# Fitting a minibinder to a Methylomonas PBS lyase

The target is a PBS lyase from Methylomonas, possibly just one domain of that protein.

Target sequence: MPDLHQLASSAESGGGASTPEQIAEEESVDLEQEETARQWLGDHDPAQRIAGAQQLAAYPTPEAGRYLLEALRQDRVGEVRAAAAESLGYFDQPALPVYDALIAALNDPDEAVRFNAFSALQTLMDKLVDQPRLLARLQAKLKQTLKSKKLPADSRVAVEGYLQDQSP

The site is a largely helical surface that mixes aromatic, small nonpolar and charged side chains. Facing it is an 84-residue minibinder with two helices.

Starting binder: MSKRNRKEWEEAKRLRVRDIKIKEKLKAKLAKVQKKVEGLDDGEISAWDKYQIRGLKVKIEKLKREIARHEAKIKRLEEIAARQ

Backbone model:
Amino acid sequence: MPDLHQLASSAESGGGASTPEQIAEEESVDLEQEETARQWLGDHDPAQRIAGAQQLAAYPTPEAGRYLLEALRQDRVGEVRAAAAESLGYFDQPALPVYDALIAALNDPDEAVRFNAFSALQTLMDKLVDQPRLLARLQAKLKQTLKSKKLPADSRVAVEGYLQDQSP
Amino acid sequence: MSKRNRKEWEEAKRLRVRDIKIKEKLKAKLAKVQKKVEGLDDGEISAWDKYQIRGLKVKIEKLKREIARHEAKIKRLEEIAARQ
Repeated sequence: MPDLHQLASSAESGGGASTPEQIAEEESVDLEQEETARQWLGDHDPAQRIAGAQQLAAYPTPEAGRYLLEALRQDRVGEVRAAAAESLGYFDQPALPVYDALIAALNDPDEAVRFNAFSALQTLMDKLVDQPRLLARLQAKLKQTLKSKKLPADSRVAVEGYLQDQSP
Repeated sequence: MSKRNRKEWEEAKRLRVRDIKIKEKLKAKLAKVQKKVEGLDDGEISAWDKYQIRGLKVKIEKLKREIARHEAKIKRLEEIAARQ
């Protein structure tokens, strides 16, 4: 869907609380801050990539989600992947591949990534009360992870405990 | 308040209420798990209970930050409206 935010704000500003110039300036600042954070996420210095990933939690747009998803899947530094996993948990309902990537991250070699991925999954799944079919599908995917003998012990504890708590 | 600012104000208020409700549920769950393990030595506390306590604390801190963001947006929009 196109972002009607920009079009509507230009057309609707008038007189009262905010001028068209004030609204356009605020939108330009938000776009610049999101773009800056995305650029940081591409920086050669892992500390800047961590900061970029953390900042994108404040701008949970589809574009920010794509950059965080890429970082979670591909960044060579565990701390960057852990920051990406944490920030994806701030989204209200991210694109469907995000859930799959967080589930896959339960196998990450870095413990902080595994912990942040499961914490983000729980937060996102708690928001799916109005989508029981998607919730059930994700719970089934979590149950399927238990079939792997390679699943790290802390992830196994988390998945088993969560599924037991969801049982009536 | 402009039409757009009123929509953003209403949405921020709605999200604040939602996040507070979730936070209070998680705080209650955390208290139950902490009560369950009260008086136990560290080796007696199950791995799942330790994981839950750590995870609930992280989630609660995350919700505090989200609520603060909503409250700051509400305050900013109300200040803009008051300057009229």

Every structure and binding outcome here comes from computation, not from measurement. Each trial makes one replacement in the incumbent, the best design so far, and is judged against it.

## The binder's second helix, from position 47 to 62

Problem: In trial 1, the binder changes alanine 47 to asparagine. What verdict describes the predicted effect on binding?

Solution: Decline, and a large one. Ala47 rests against the target's Val157, whereas the variant yields no reliable docked arrangement. A larger, polar amide probably suits this nonpolar spot poorly.

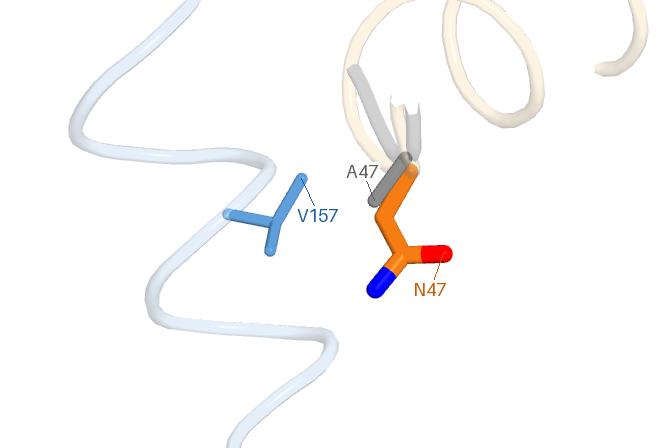
Alanine 47 to asparagine, overlaid on the incumbent's pose near Val157, with the old side chain gray, the new one orange and target residues blue. Dashes in these pictures mark polar contacts in a single prediction; the description keeps to bonds found in a majority of the models.

Problem: If trial 2 changes lysine 62 to arginine, should we expect the binder to improve?

Solution: Yes, a large improvement is expected. Lys62 only lies against the target's Tyr90. Arg62 keeps that contact, forms a salt bridge with Glu86, packs against Gly89 and Thr123, and hydrogen-bonds to Thr123 and the Ser119 backbone. Its broad guanidinium group plausibly joins partners that lysine's amine cannot span.

The binder also shifts, bringing its Ile22 onto the target's Asp126 and Lys127 while its Arg4 leaves Glu27. This variant becomes the incumbent.

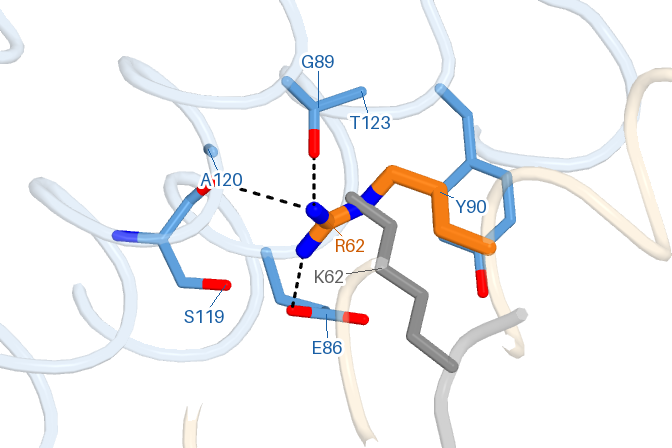
Lysine 62 to arginine, among the target's Glu86, Gly89, Tyr90, Ser119 and Thr123.

Problem: Suppose the incumbent changes tryptophan 48 to tyrosine in trial 3. Which way would binding move?

Solution: Sharply downward, the prediction says. Trp48 spreads across the target's Val157, Ala158, Gly161 and Tyr162, but with Tyr48 the complex cannot be placed with confidence. This incumbent may depend on the wider indole ring to cover that patch.

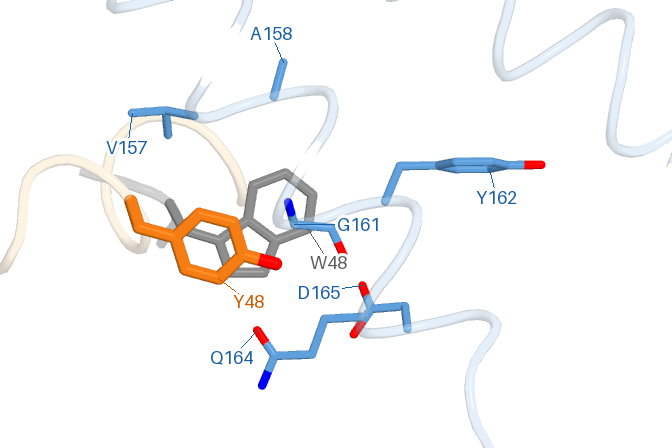
Tryptophan 48 to tyrosine, beside the target's Val157, Ala158, Gly161 and Tyr162.

Problem: Should trial 4's replacement, glycine 55 to aspartate, go into affinity maturation?

Solution: No; it is predicted to undermine binding badly. Gly55 only grazes the target's Phe115 and Ser119, while Asp55 meets Phe115 and hydrogen-bonds to Ser119 and Gln122. However, the binder moves, and its Arg18 and Ile22 lose their packing around the target's Lys127. In this incumbent, the new bonds apparently do not repay the disturbance.

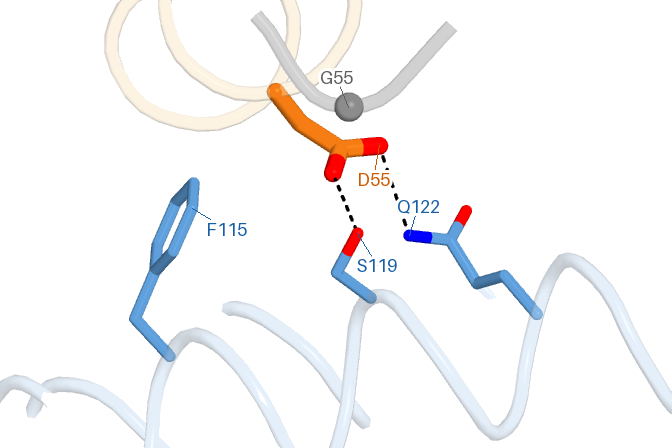
Glycine 55 to aspartate, with the target's Phe115, Ser119 and Gln122.

Problem: Trial 5 changes tyrosine 51 to phenylalanine. What is the computed consequence for binding?

Solution: Decline, by a wide margin. Both rings sit against the target's Phe115, Phe118 and Ala158. The missing hydroxyl seems to matter, but the contacts do not show why.

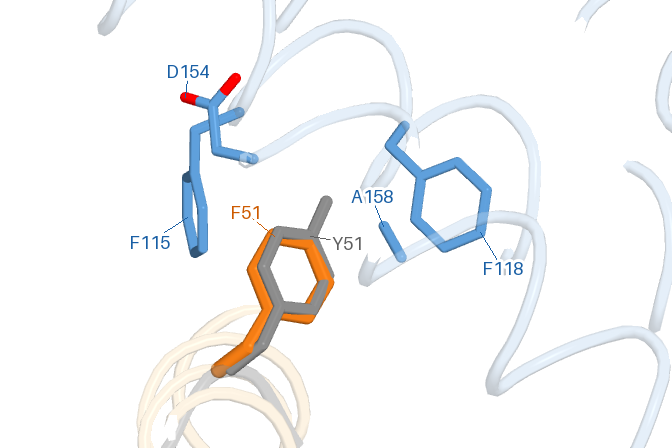
Tyrosine 51 to phenylalanine, against the target's Phe115, Phe118 and Ala158.

Problem: Should we expect a better binder if trial 6 changes alanine 47 to tryptophan?

Solution: No, expect a steep decline. Trp47 keeps alanine's contact with the target's Val157 and reaches Asp154, but the binder's neighboring Trp48 loses Tyr162. Since both asparagine and tryptophan fare poorly, position 47 probably needs to stay small.

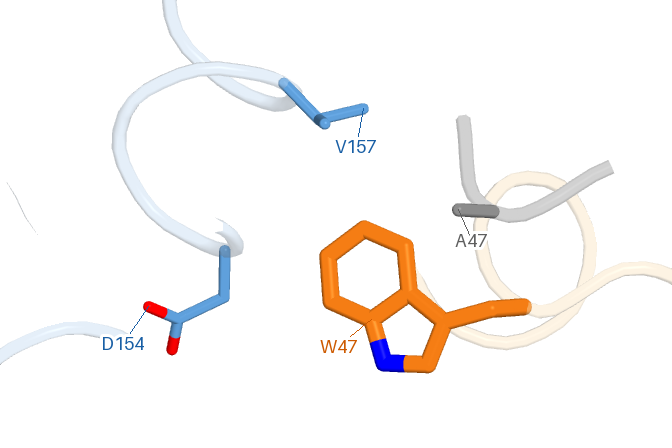
Alanine 47 to tryptophan, near the target's Asp154 and Val157.

## The binder's first helix

Problem: Imagine that trial 7 changes aspartate 19 to glutamine. In which direction does binding go?

Solution: Probably nowhere; the prediction stays flat. Either side chain just brushes the target's Lys127, so removing the charge likely costs little. The binder's Arg18 gains a hydrogen bond to the Lys127 backbone without evident benefit, and the incumbent stays.

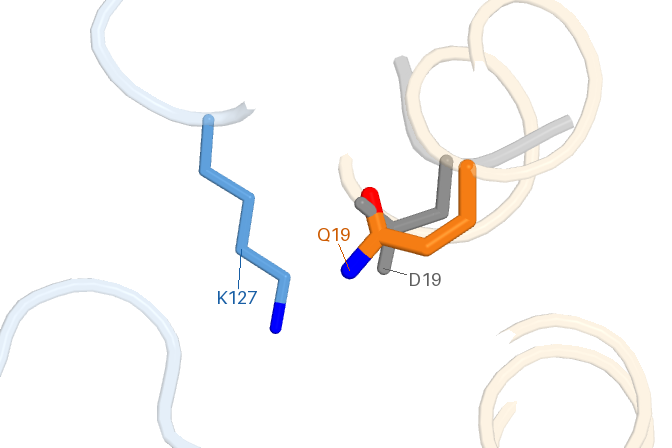
Aspartate 19 to glutamine, next to the target's Lys127.

Problem: Does arginine 18 to glutamate, in trial 8, belong in a maturation round?

Solution: No; it is expected to weaken binding. Arg18 forms a salt bridge with the target's Asp92 and lies along Lys127, despite their shared positive charge. Glu18 holds no lasting contact. The binder's Asp19 now pairs with Lys127, but both it and Glu66 sit near the like-charged Asp92. That acid seems to favor a positive partner.

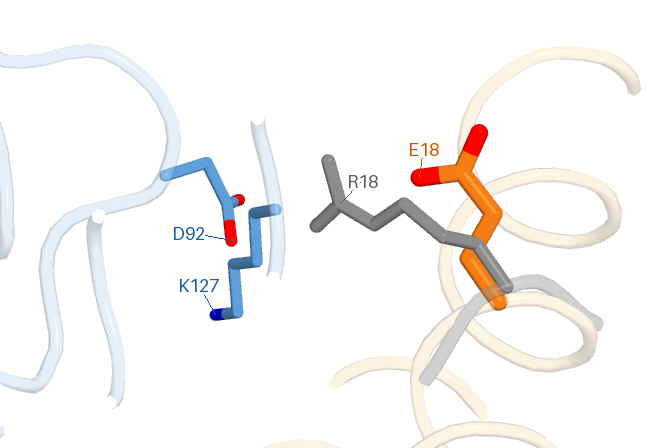
Arginine 18 to glutamate, with the target's Asp92 and Lys127.

Problem: Trial 9 changes arginine 6 to tyrosine. What verdict sums up its modelled effect on binding?

Solution: None. Neither side chain engages the target persistently, so trading a charge for a ring presumably has little to act on. The incumbent keeps Arg6.

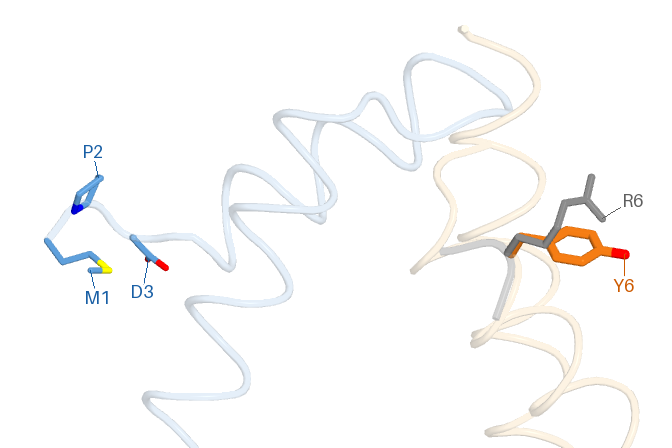
Arginine 6 to tyrosine, shown with the target's Met1, Pro2 and Asp3.

## Along the second helix toward the C-terminus

Problem: If trial 10 introduces tyrosine 51 to glutamate, do we expect improvement?

Solution: No, a severe decline is expected. Tyr51 nestles against the target's Phe115, Phe118 and Ala158, while the glutamate variant finds no dependable pose. A carboxylate is likely a poor match for these nonpolar neighbors. As phenylalanine also falls short, the position seems to want both ring and hydroxyl.

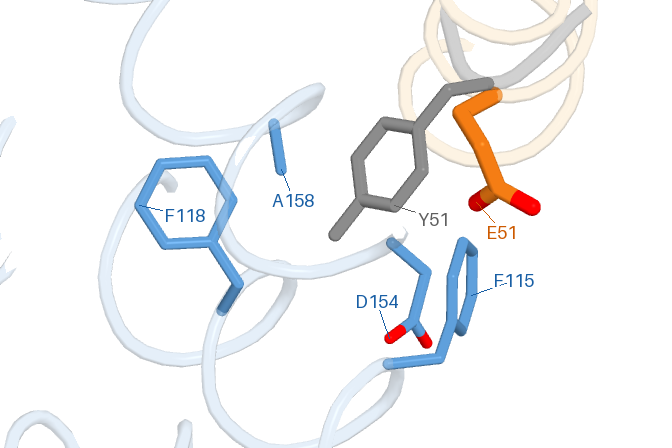
Tyrosine 51 to glutamate, overlaid on the incumbent's pose near the target's Phe115, Phe118 and Ala158.

Problem: Say trial 11 changes arginine 69 to leucine. Which way does binding move?

Solution: Most likely it stays level. Arg69 touches the target's Ala58 and hydrogen-bonds to its backbone, whereas Leu69 has no consistent partner. Those contacts appear dispensable, though the replacement earns no place in the incumbent.

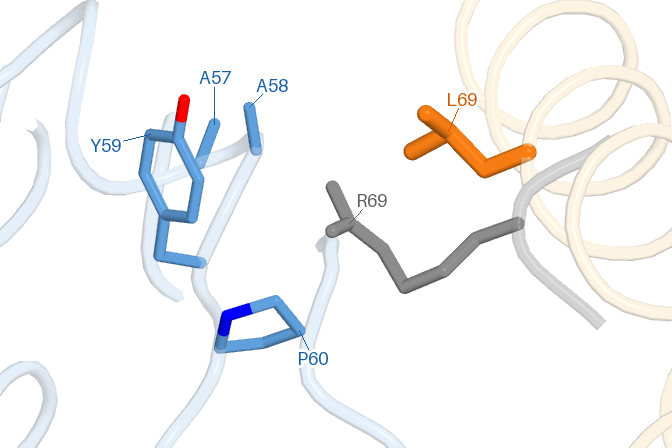
Arginine 69 to leucine, near the target's Ala57, Ala58, Tyr59 and Pro60.

Problem: Is arginine 83 to aspartate, in trial 12, worth taking into maturation?

Solution: It is optional, since predicted binding is essentially unaffected. Arg83 leans on the target's Thr19 and Pro20, while Asp83 merely skims Ala17 and Ser18. The binder's Glu79 also loses its hydrogen bond to Ser18. This tip of the helix seems to contribute little, and the incumbent stands.

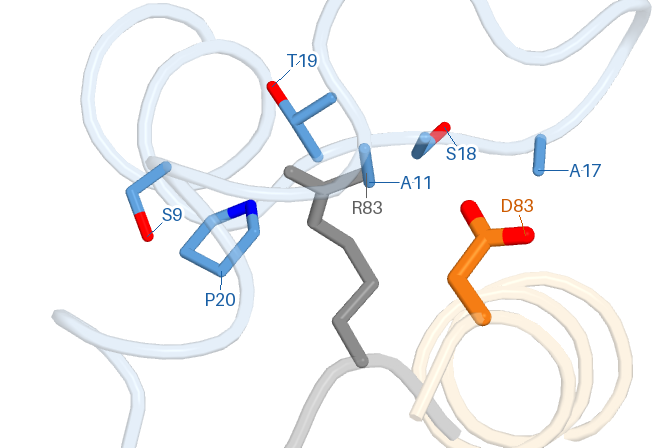
Arginine 83 to aspartate, beside the target's Ala17, Ser18, Thr19 and Pro20.

Problem: Trial 13 changes arginine 69 to tyrosine. What change in binding is predicted?

Solution: None. Like leucine, tyrosine gives up the contacts with the target's Ala58 and finds no stable substitute. Even with a shift in pose, the result is about even, suggesting a tolerant position. Arg69 remains.

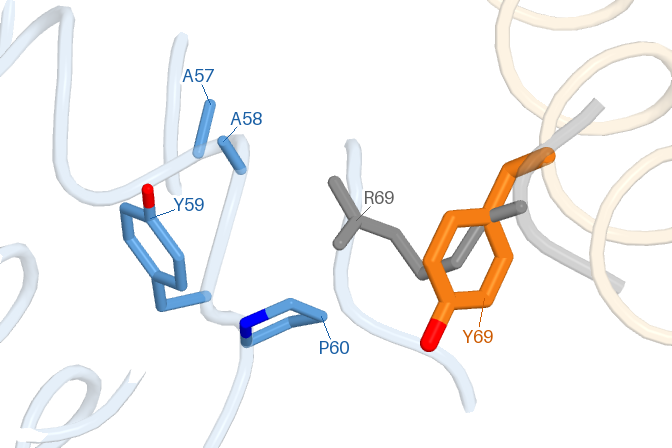
Arginine 69 to tyrosine, near the target's Ala57, Ala58, Tyr59 and Pro60.

## Facing the target's Gln122 and neighboring helices

Problem: Should we expect the binder to improve if trial 14 changes lysine 59 to arginine?

Solution: Yes, improvement is expected. Lys59 packs against the target's Gln122 and hydrogen-bonds to it. Arg59 does both and adds a salt bridge with Asp126, probably thanks to its longer reach and wider charged head. This variant, carrying Arg59 and Arg62, is the new incumbent.

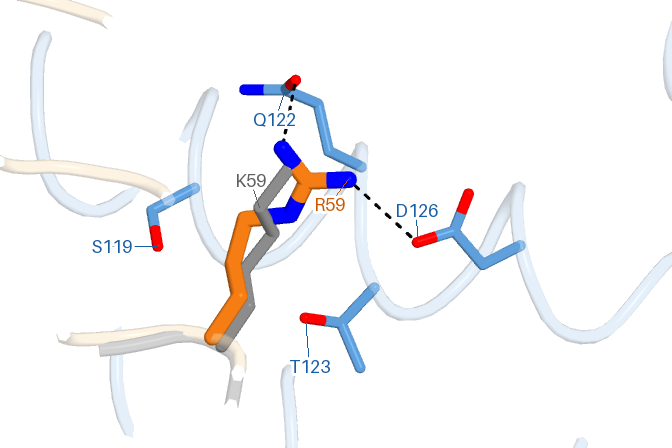
Lysine 59 to arginine, with the target's Ser119, Gln122, Thr123 and Asp126.

Problem: Suppose this incumbent acquires glycine 55 to aspartate in trial 15. Where does binding go?

Solution: Probably nowhere; the computed result is about level. Asp55 again turns glycine's glancing contact into packing on the target's Phe115 and hydrogen bonds to Ser119 and Gln122. The binder's Tyr51 gains a bond to Gln122 but loses Phe118, and its Trp48 loses Val157 and Tyr162.

Only Arg59 distinguishes this variant from that of trial 4, so it may steady the interface enough to absorb the aspartate. Gly55 is retained.

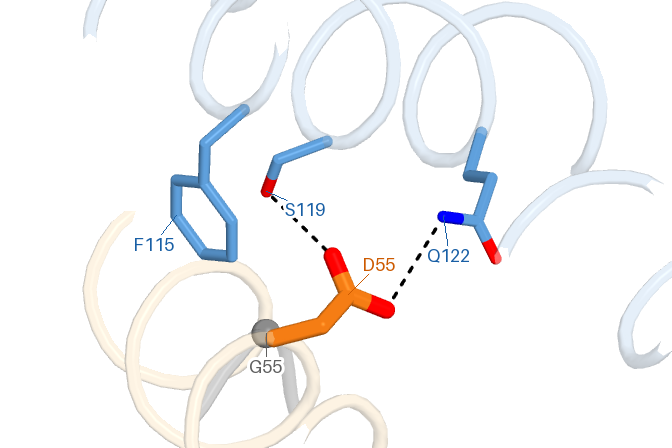
Glycine 55 to aspartate, alongside the target's Phe115, Ser119 and Gln122.

Problem: Should tryptophan 48 to tyrosine, made on this incumbent in trial 16, enter maturation?

Solution: Optional; binding looks unchanged in the prediction. Tyr48 covers much of tryptophan's patch on the target. It gives up packing against Tyr162 but hydrogen-bonds to Asp165 and the backbones of Gly161 and Tyr162. Given the large loss in trial 3, tyrosine seems workable only with support elsewhere, here from Arg59. The incumbent keeps Trp48.

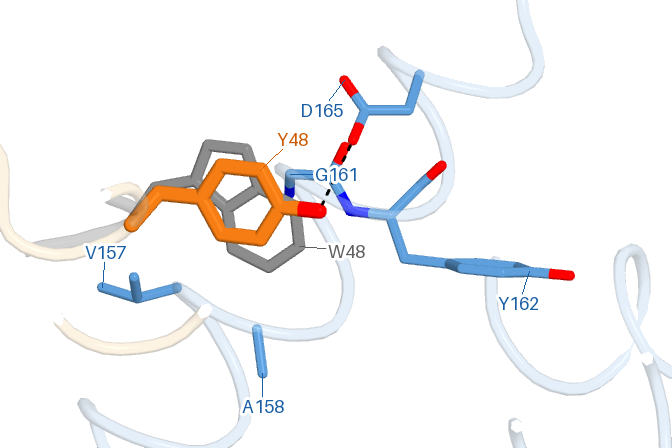
Tryptophan 48 to tyrosine, with the target's Val157, Ala158, Gly161, Tyr162 and Asp165.

Problem: Trial 17 changes arginine 62 to glutamine. What word describes the predicted consequence for binding?

Solution: None. Gln62 loses arginine's links to the target's Glu86, Ser119 and Thr123, but stays against Tyr90 and hydrogen-bonds to the Gly89 backbone. Meanwhile the binder's Arg59 takes up Ser119 and Thr123, which may compensate. The incumbent is unchanged.

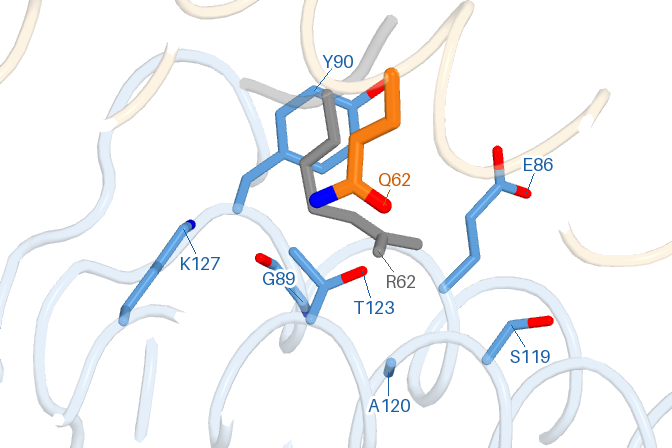
Arginine 62 to glutamine, among the target's Glu86, Gly89, Tyr90, Ser119 and Thr123.

## The whole interface

The best design is the variant from trial 14, combining lysine 62 to arginine with lysine 59 to arginine. Its interface is confidently modelled, and it is predicted to bind far better than the starting design.

Final binder: MSKRNRKEWEEAKRLRVRDIKIKEKLKAKLAKVQKKVEGLDDGEISAWDKYQIRGLKVRIERLKREIARHEAKIKRLEEIAARQ

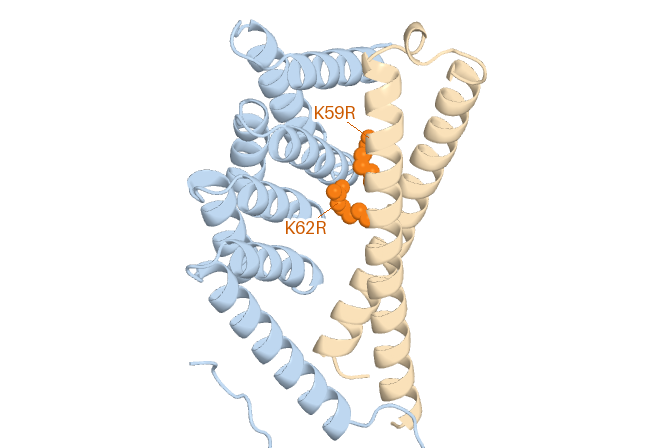
The whole final complex, with the target pale blue, the binder pale orange and the side chains that differ from the start as orange spheres.

What does this target want? On its nonpolar patch, the predictions favor a small alanine at binder position 47 against Val157, tryptophan at 48 across the surface from Val157 to Tyr162, and tyrosine at 51 against Phe115 and Phe118. Glycine is the safer choice at 55.

On the polar surface, they favor arginine at binder positions 59, 62 and 18, pairing with the target's Asp126, Glu86 and Asp92 respectively. With Arg59 present, Tyr48, Asp55 and Gln62 are each tolerated, though none brings a predicted gain. Binder positions 6, 19, 69 and 83 appear indifferent to the replacements tried.

The predictions argue against enlarging position 47, removing the ring or hydroxyl at 51, and placing an acid at 18. They also caution against judging a replacement by its new contacts alone, because its effect can depend on the rest of the binder.